The target is a DUF6894 family protein from unclassified Devosia.

Target sequence: MPRFFFDIHDSDGLFRDDAGLELENMDVAVGMARRTLSDMVRDAFRDSQTTELSVQIRDGSQGPVVLTVKLETRDEAEDQSR

Starting antibody Fv, numbered sequentially along each chain: VH: QVQLQQPGAEVVKPGASVRLSCKASGYISSMAFINWVKQRPGQGLEWIGNILPDYGYVNHNEKFKSKATLTADTSSSTAYMQLSSLTSDDSAVYYCARTEFFRGYFTYWGQGTTLTVSS VL: DVQMTQSPASLSVSVGETVTITCRASENINNKLAWYQQKQGKSPQLLVYAADKLEAGVPSRFSGSGSGTQYSLKINSLQSEDFGSYYCQHYYDYPWTFGSGTKLEIK

In silico complex, binder last:
């Protein structure tokens, strides 16, 4: 089975995965990355400092595939005053 | 707060098998690995392997591949390690420990189960 | 497999002294190095991850350093609650392994 590596980027920086996990295919890896991001977003809503989260999947034959969530707060009154 | 609960002690006969449990409680991510670590009296720590409970993916230390079988029951938030063909060398404290996502290091530890293989 | 060589095996020191414990990996582990403290009769507790990042709640007198194959844990101004055993652990590629431990005893 191919080995996939899950690099995580959050407000504390990049956490490169050097161990990896043997998975059947990229579709399984993408599903896992989506679940990881879902949990990370849940935590990030409790910490208003986080603006972007990503998981990058590497394997060596496909990808890289990057899943990104951006958390924005916009003050529309402030934007219009420019 | 994540907590990992293990039974305090198990006593078993040589040649038998035992199944050790590790129940997670508190705020639990579905994408955390449960690791198992062995510590013999007065000795250091040995990583046995880990499991990703919702998927059943297992990584073994080759040293323990024939000795330890890792499983999980996601409906009860419990990971299991079955140890087979027990000998006195298997008498140890066994910890479970949690790795958040794919970070590798062990953020939360159970209190350990003391396994005694009585000959 | 990556092998961890930890030294010293034991130290006898007084409160207020500065202590350094070292770990050498048999190959580059790309800062995938953690330190754990284990007090007598207790489970290990994470002190440091990623070689130099301090876990939340750990006193600032603890610090980790190193890169490549050589890593250190430093305890400044040792306190009475710091006595116990210390282990390094790599989480580079599988299998993950621990150093043999350092027992820190009061002199």
């Amino acid at each position: 089975m191919p080995r996939f590596f899950f690099d995580i980027h959050d407000s504390d920086g990049l956490f490169r995965d050097d161990a990896g996990l043997e998975l059947e295919n990229m579709d399984v890896a993408v599903g896992m990355a989506r679940r990881t991001l879902s949990d990370m977003v849940r935590d990030a809503f409790r910490d208003s400092q986080t603006t972007e989260l990503s998981v990058q999947i590497r394997d060596g034959s496909q990808g890289p595939v990057v899943l990104t969530v951006k958390l924005e707060t916009r003050d529309e009154a402030e934007d219009q005053s420019r | 707060q994540v907590q990992l609960q293990q039974p305090g002690a198990e006593v078993v006969k040589p040649g038998a098998s035992v199944r050790l449990s590790c129940k997670a409680s508190g705020y639990i991510s579905s994408m955390a690995f449960i690791n198992w670590v062995k510590q013999r009296p007065g000795q250091g720590l040995e990583w046995i392997g880990n499991i990703l409970p919702d998927y059943g993916y297992v990584n073994h230390n080759e040293k323990f591949k024939s000795k330890a079988t890792l499983t999980a029951d996601t409906s009860s938030s419990t990971a299991y390690m079955q140890l087979s063909s027990l000998t006195s060398d298997d008498s140890a404290v066994y910890y479970c420990a949690r790795t958040e996502f794919f970070r590798g290091y062990f953020t939360y530890w159970g209190q350990g189960t003391t396994l005694t293989v009585s000959s | 497999d990556v092998q961890m060589t930890q030294s010293p095996a034991s130290l006898s020191v007084s409160v207020g002294e500065t202590v350094t414990i070292t770990c050498r990996a048999s190959e580059n582990i790309n800062n995938k190095l953690a330190w754990y403290q284990q007090k007598q009769g207790k489970s290990p507790q994470l002190l440091v991850y990623a070689a130099d990042k301090l876990e939340a709640g750990v006193p600032s007198r603890f610090s980790g350093s190193g890169s490549g194959t050589q890593y250190s844990l430093k305890i400044n101004s040792l306190q009475s609650e710091d006595f116990g055993s210390y282990y390094c652990q790599h989480y580079y590629d599988y299998p993950w392994t621990f150093g043999s431990g350092t027992k820190l005893e009061i002199k």

All structures and outcomes here are computed predictions, untested by experiment.

## Candidate 1

With heavy S29G, S30L and L52D, predicted binding comes out weaker than for the starting design. Heavy G29 gives up the serine's hydrogen bond to target D39, and heavy L30 rests against target R35 where serine bonds to it. Heavy D52 places a charge near target M32, and heavy Y55 also loses its bond to target R35. The missing hydrogen bonds plausibly contribute, and the start remains the working design.

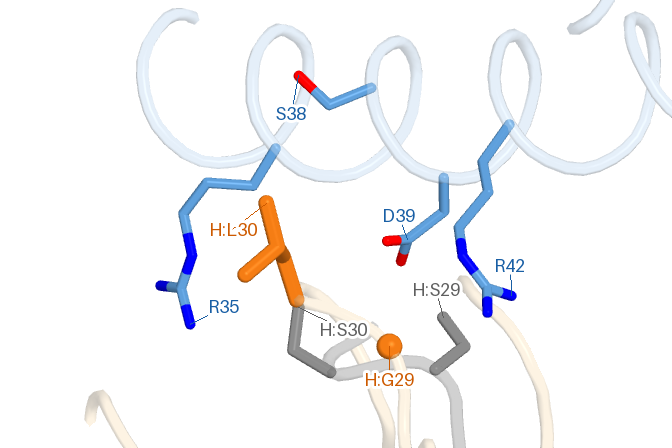
Heavy S30L and S29G are shown with target R35, D39 and R42, old side chains in gray, new ones in orange and target residues in blue. The close-ups each come from a single predicted structure, whose polar contacts are dashed; a bond that most other predictions lack is treated as absent in the text.

## Candidate 2

The mutation is heavy I28T, and the predicted verdict is stabilizing for binding. Isoleucine only grazes target R42, whereas threonine makes a backbone hydrogen bond to it, and heavy L52 settles against target M32. Since the bond uses the backbone, the benefit may come from how the loop sits. Heavy I28T enters the working design.

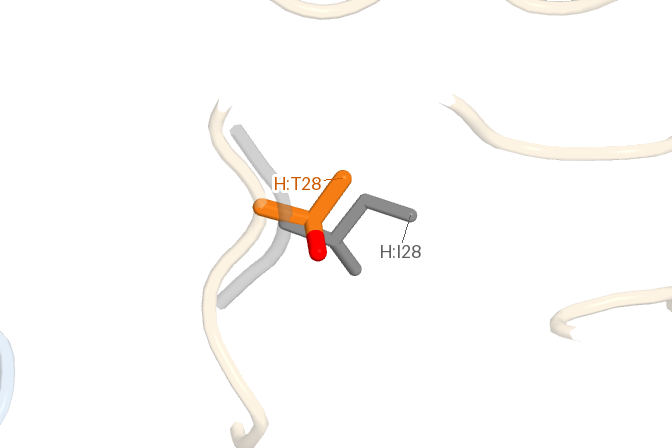
Heavy I28T is shown, with no target residue near enough to draw.

## Candidate 3

Computed against the working design, heavy Y27D, S30T and R103G with light Y94V are negative for binding. Three side chains shorten and lose their partners: heavy Y27 its hydrogen bond and packing with target R42, heavy R103 its salt bridge to target D10, and light Y94 its contact with target A19. Any of these losses could matter, and the set is dropped.

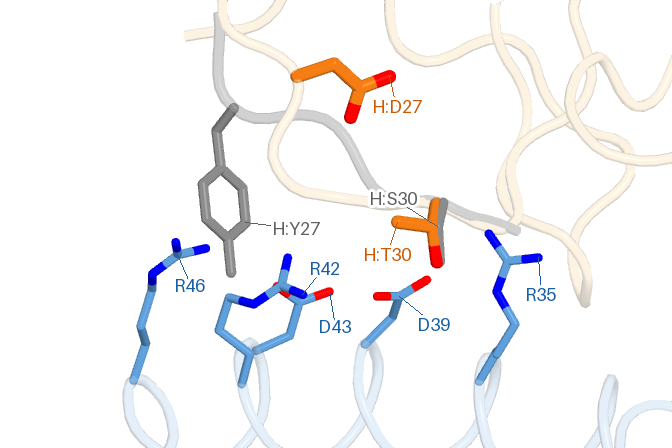
Heavy Y27D and S30T are shown with target R35, D39, R42 and D43.

## Candidate 4

In the mutant carrying heavy S30T and F102H with light K32Y, modelled binding is greatly diminished. Light Y32 keeps the hydrogen bond to the backbone of target R16, but exchanges a salt bridge with target D18 for contact with target F15. Heavy residue 102 shifts from target F6 to I8, while heavy F101 leaves target D39 and M40 for F6. These exchanges do not readily explain so large a fall. Nothing is kept.

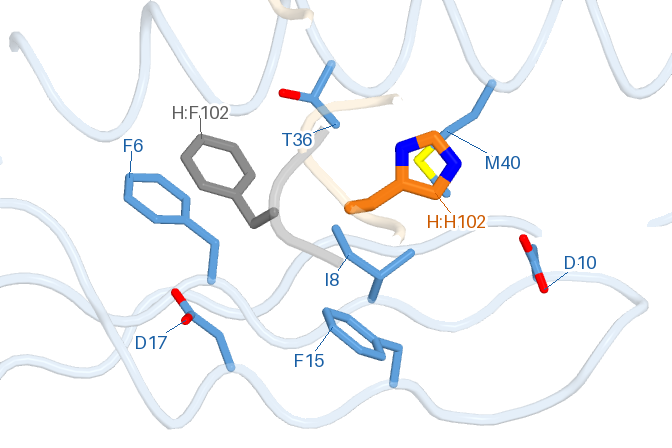
Heavy F102H is shown among target F6, I8, F15 and M40.

## Candidate 5

The affinity of the heavy F33L, Y57H and F102S variant is estimated to be lower than that of the working design. Heavy L33 no longer reaches target L21. Heavy H57 trades packing against target L21, L23 and M32 for a hydrogen bond to the backbone of target E22, and heavy S102 meets target D17 instead of F6. Reduced hydrophobic contact is a likely cost, and the working design stands.

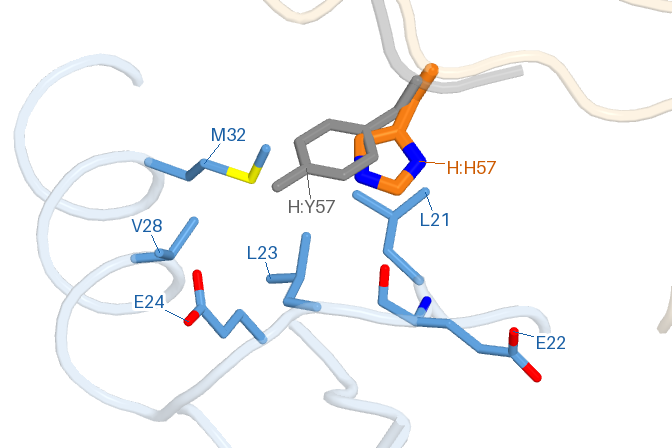
Heavy Y57H is shown with target L21, E22, L23 and M32.

## Candidate 6

With heavy Y55W and Y57W and light N30K, computed binding comes out weaker than for the working design. Heavy W55 still lies against target M32 and R35 but lacks the tyrosine's hydrogen bond to the arginine. Heavy W57 gains target E22 while losing L23 and M32, and light K30 finds no lasting partner. The larger rings seem to offer too little in return, and none of the mutations is retained.

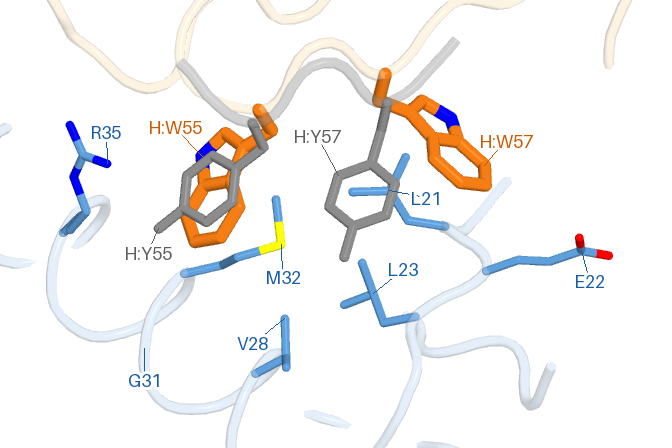
Heavy Y57W and Y55W are shown with target L21, E22, M32 and R35.

## Candidate 7

The mutation is heavy S30T alone, and the predicted verdict is neutral for binding. Serine only skims target R35 and D39, while threonine makes a backbone hydrogen bond to the latter. Both are small hydroxyl-bearing residues and appear interchangeable in this setting, so the working design keeps serine.

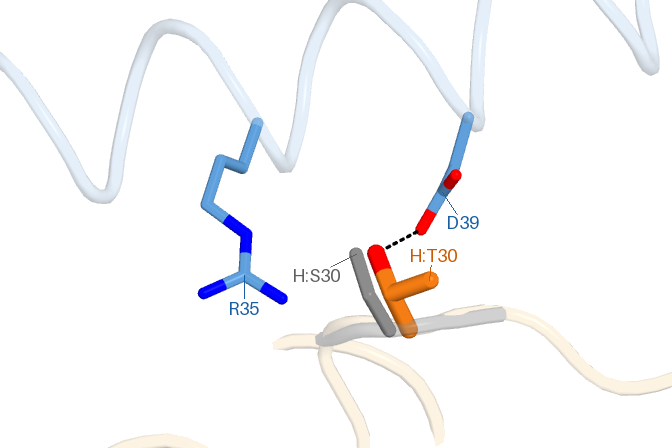
Heavy S30T is shown beside target R35 and D39.

## Candidate 8

Computed against the working design, heavy S30T, F33Y and G104P with light K32Y are positive for binding. Heavy P104 meets target F15, where glycine has no stable contact. Light Y32 leans on the same ring, giving up the lysine's salt bridge to target D18. Heavy T30 hydrogen-bonds to target R35 and D39, although heavy Y33 loosens from target L21.

Heavy S30T and light K32Y also occur in the much weaker candidate 4, so the accompanying mutations matter. Proline and tyrosine may work together around target F15. All four mutations are carried forward.

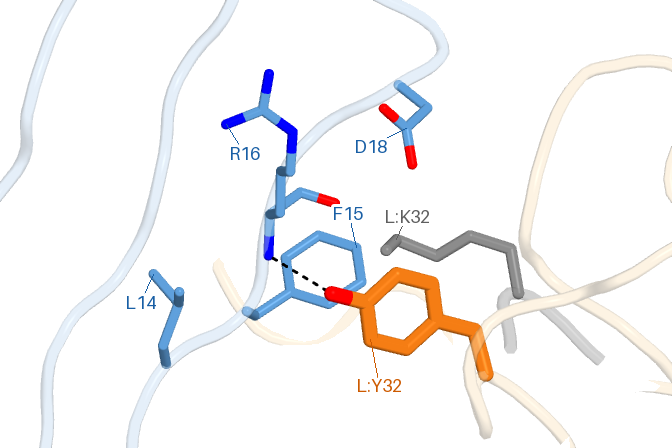
Light K32Y is shown with target L14, F15, R16 and D18.

## Candidate 9

In the mutant carrying heavy S29K and Y55F with light D93F, predicted binding is sharply diminished. Heavy K29 gains a salt bridge to target D43, but heavy F55, lacking a hydroxyl, loses its hydrogen bond and packing with target R35. The backbone bonds from heavy T28 to target R42 and heavy T30 to target R35 also vanish, while light F93 merely brushes target A19. The new ion pair apparently cannot offset these losses, and the set is discarded.

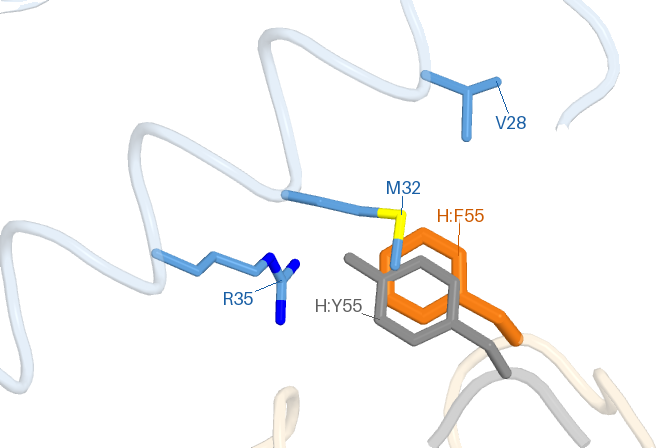
Heavy Y55F is shown with target V28, M32 and R35.

## Candidate 10

The heavy F101Y variant's affinity is estimated to be far below that of the working design. Phenylalanine sits among target F6, L21, M32 and T36, a largely nonpolar pocket. Tyrosine hydrogen-bonds to target D17 and leaves target M32 and T36, while heavy T28 and T30 lose their backbone bonds to target R42 and R35. Accommodating one hydroxyl seems to draw the ring away from the helix and disturb the neighbouring loop. Phenylalanine stays.

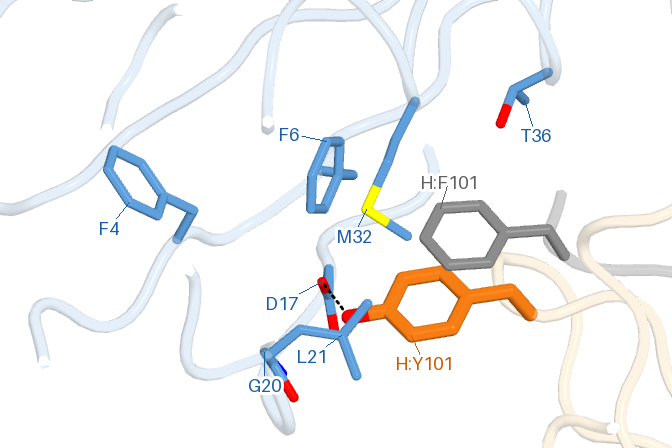
Heavy F101Y is shown among target F6, D17, L21, M32 and T36.

## Candidate 11

With heavy Y57V and F102H and light Y92K, predicted binding comes out stronger than for the working design. Heavy H102 retains the phenylalanine's contacts with target I8, D39 and M40, loses target T36 and adds a hydrogen bond to target D43. Light K92 turns simple contact with target D18 into a salt bridge, and heavy R103 pairs with target D12. Heavy V57 relinquishes target L23 and M32.

Better pairing with acidic residues plausibly outweighs the lost packing, though no single mutation can be credited. All three join the working design.

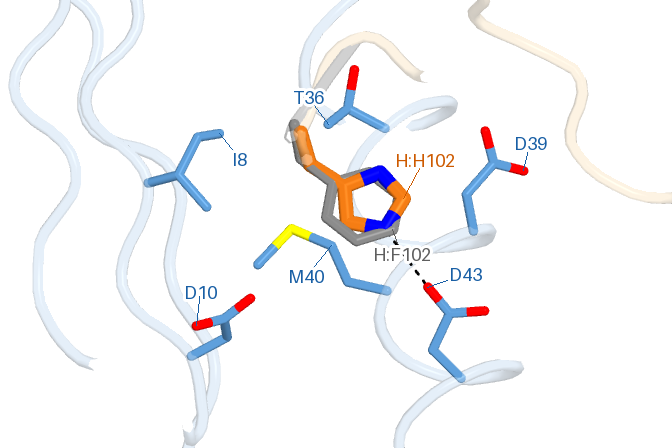
Heavy F102H is shown with target I8, D39, M40 and D43.

## Candidate 12

The mutation is heavy E100D, and the computed verdict is neutral for binding. Aspartate, like glutamate, leaves a negative charge near target D43, so the shorter side chain presumably does little to relieve any repulsion. Glutamate remains.

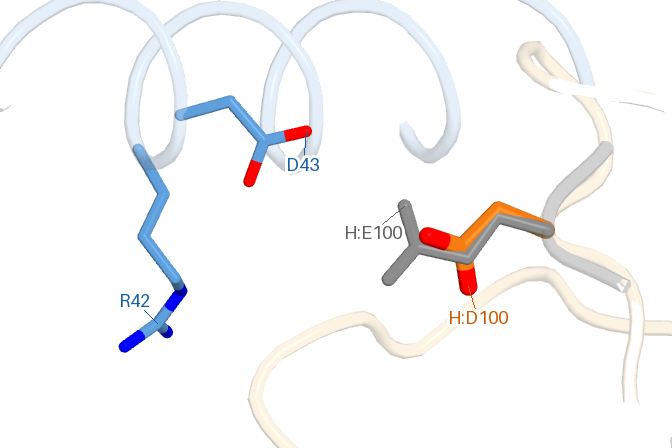
Heavy E100D is shown beside target R42 and D43.

## Candidate 13

Computed against the working design, heavy L52V, V57W and P104S with light Y91E are strongly negative for binding. The complex cannot be placed reliably, so the new contacts are unknown. In the working design, heavy L52 and V57 make only glancing contact, whereas heavy P104 and light Y91 both press on target F15. Making that pair more polar may be the cost, but this is conjecture. None is adopted.

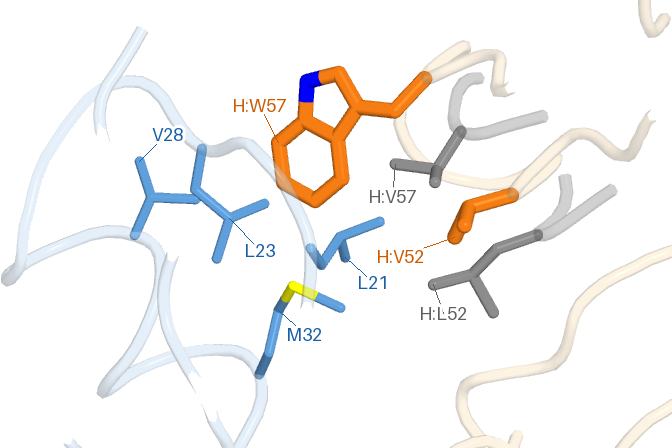
Heavy V57W and L52V are shown with target L21, L23, V28 and M32.

## Candidate 14

In the light K92G mutant, predicted binding is preserved. Glycine removes the salt bridge to target D18 and scarcely reaches the target at all. That bridge therefore appears dispensable, and the gain in candidate 11 probably has another source. The working design retains lysine.

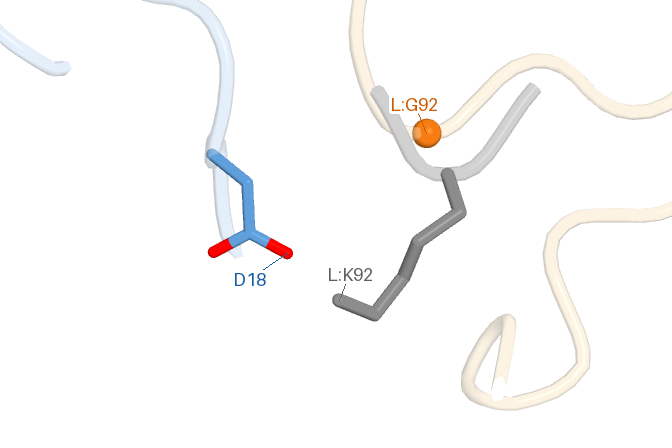
Light K92G is shown beside target D18.

## Candidate 15

For the variant combining heavy E100G and F101M with light Y32F, affinity is estimated to be lower than that of the working design. Heavy G100 removes the like charge near target D43, but heavy M101 holds only target F6 and T36, losing L21 and M32. Light F32 stays on target F15 without the hydrogen bond to the backbone of target R16. Poorer pocket filling and the missing bond may outweigh any electrostatic relief, and the set is dropped.

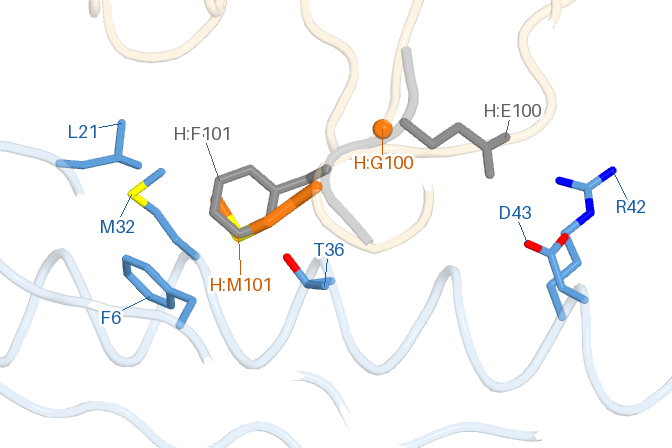
Heavy F101M and E100G are shown with target F6, L21, M32, T36 and D43.

## Candidate 16

With heavy S29R and H102K and light Y32F, modelled binding comes out far weaker than for the working design. Heavy K102 abandons the histidine's site at target I8, D39, M40 and D43 for target F6, F15 and a salt bridge with D17. Heavy R29 pairs with target D43, but heavy T28 and T30 lose their backbone bonds to target R42 and R35, and light F32 again lacks the bond to target R16. As in candidate 9, added salt bridges seem a poor exchange for the existing fit. The working design is unchanged.

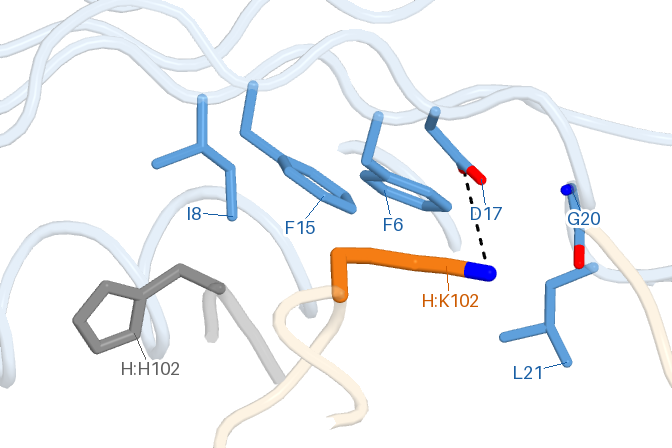
Heavy H102K is shown with target F6, I8, F15 and D17, the old binder laid onto the new pose.

## What the target asks of a binder

Candidate 11 is the best design overall, with a confidently modelled interface and predicted binding far stronger than at the start. It carries heavy I28T, S30T, F33Y, Y57V, F102H and G104P, with light K32Y and Y92K.

Final sequence: VH: QVQLQQPGAEVVKPGASVRLSCKASGYTSTMAYINWVKQRPGQGLEWIGNILPDYGVVNHNEKFKSKATLTADTSSSTAYMQLSSLTSDDSAVYYCARTEFHRPYFTYWGQGTTLTVSS VL: DVQMTQSPASLSVSVGETVTITCRASENINNYLAWYQQKQGKSPQLLVYAADKLEAGVPSRFSGSGSGTQYSLKINSLQSEDFGSYYCQHYKDYPWTFGSGTKLEIK

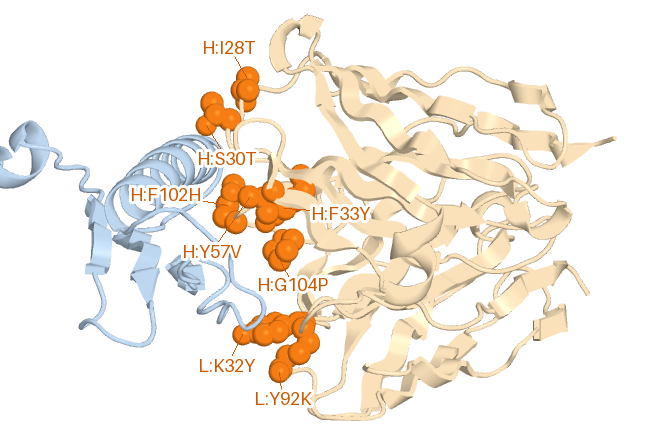
The whole final complex is shown with the target in pale blue, the binder in pale orange and side chains that differ from the start as orange spheres.

The predictions most clearly favor phenylalanine at heavy 101, in the pocket of target F6, L21, M32 and T36, and threonine at heavy 28, beside target R42. Evidence from grouped mutations supports small hydroxyl-bearing residues at heavy 29 and 30 along target D39, tyrosine at heavy 55 bonding to target R35, and a ring at heavy 102, where histidine can reach target D43. It also favors surrounding target F15 with heavy P104, light Y91 and light Y32, the last bonding to the backbone of target R16. Light 92 tolerates glycine, and heavy 100 accepts either acidic residue.

The predictions disfavor adding a hydroxyl at heavy 101, as well as combinations that remove one from heavy 55 or light 32, strip the packing around target F15, or put long basic side chains at heavy 29 or 102. Although the site is rich in acidic residues, they favor snug nonpolar packing and intact hydrogen bonds along the helix over extra salt bridges.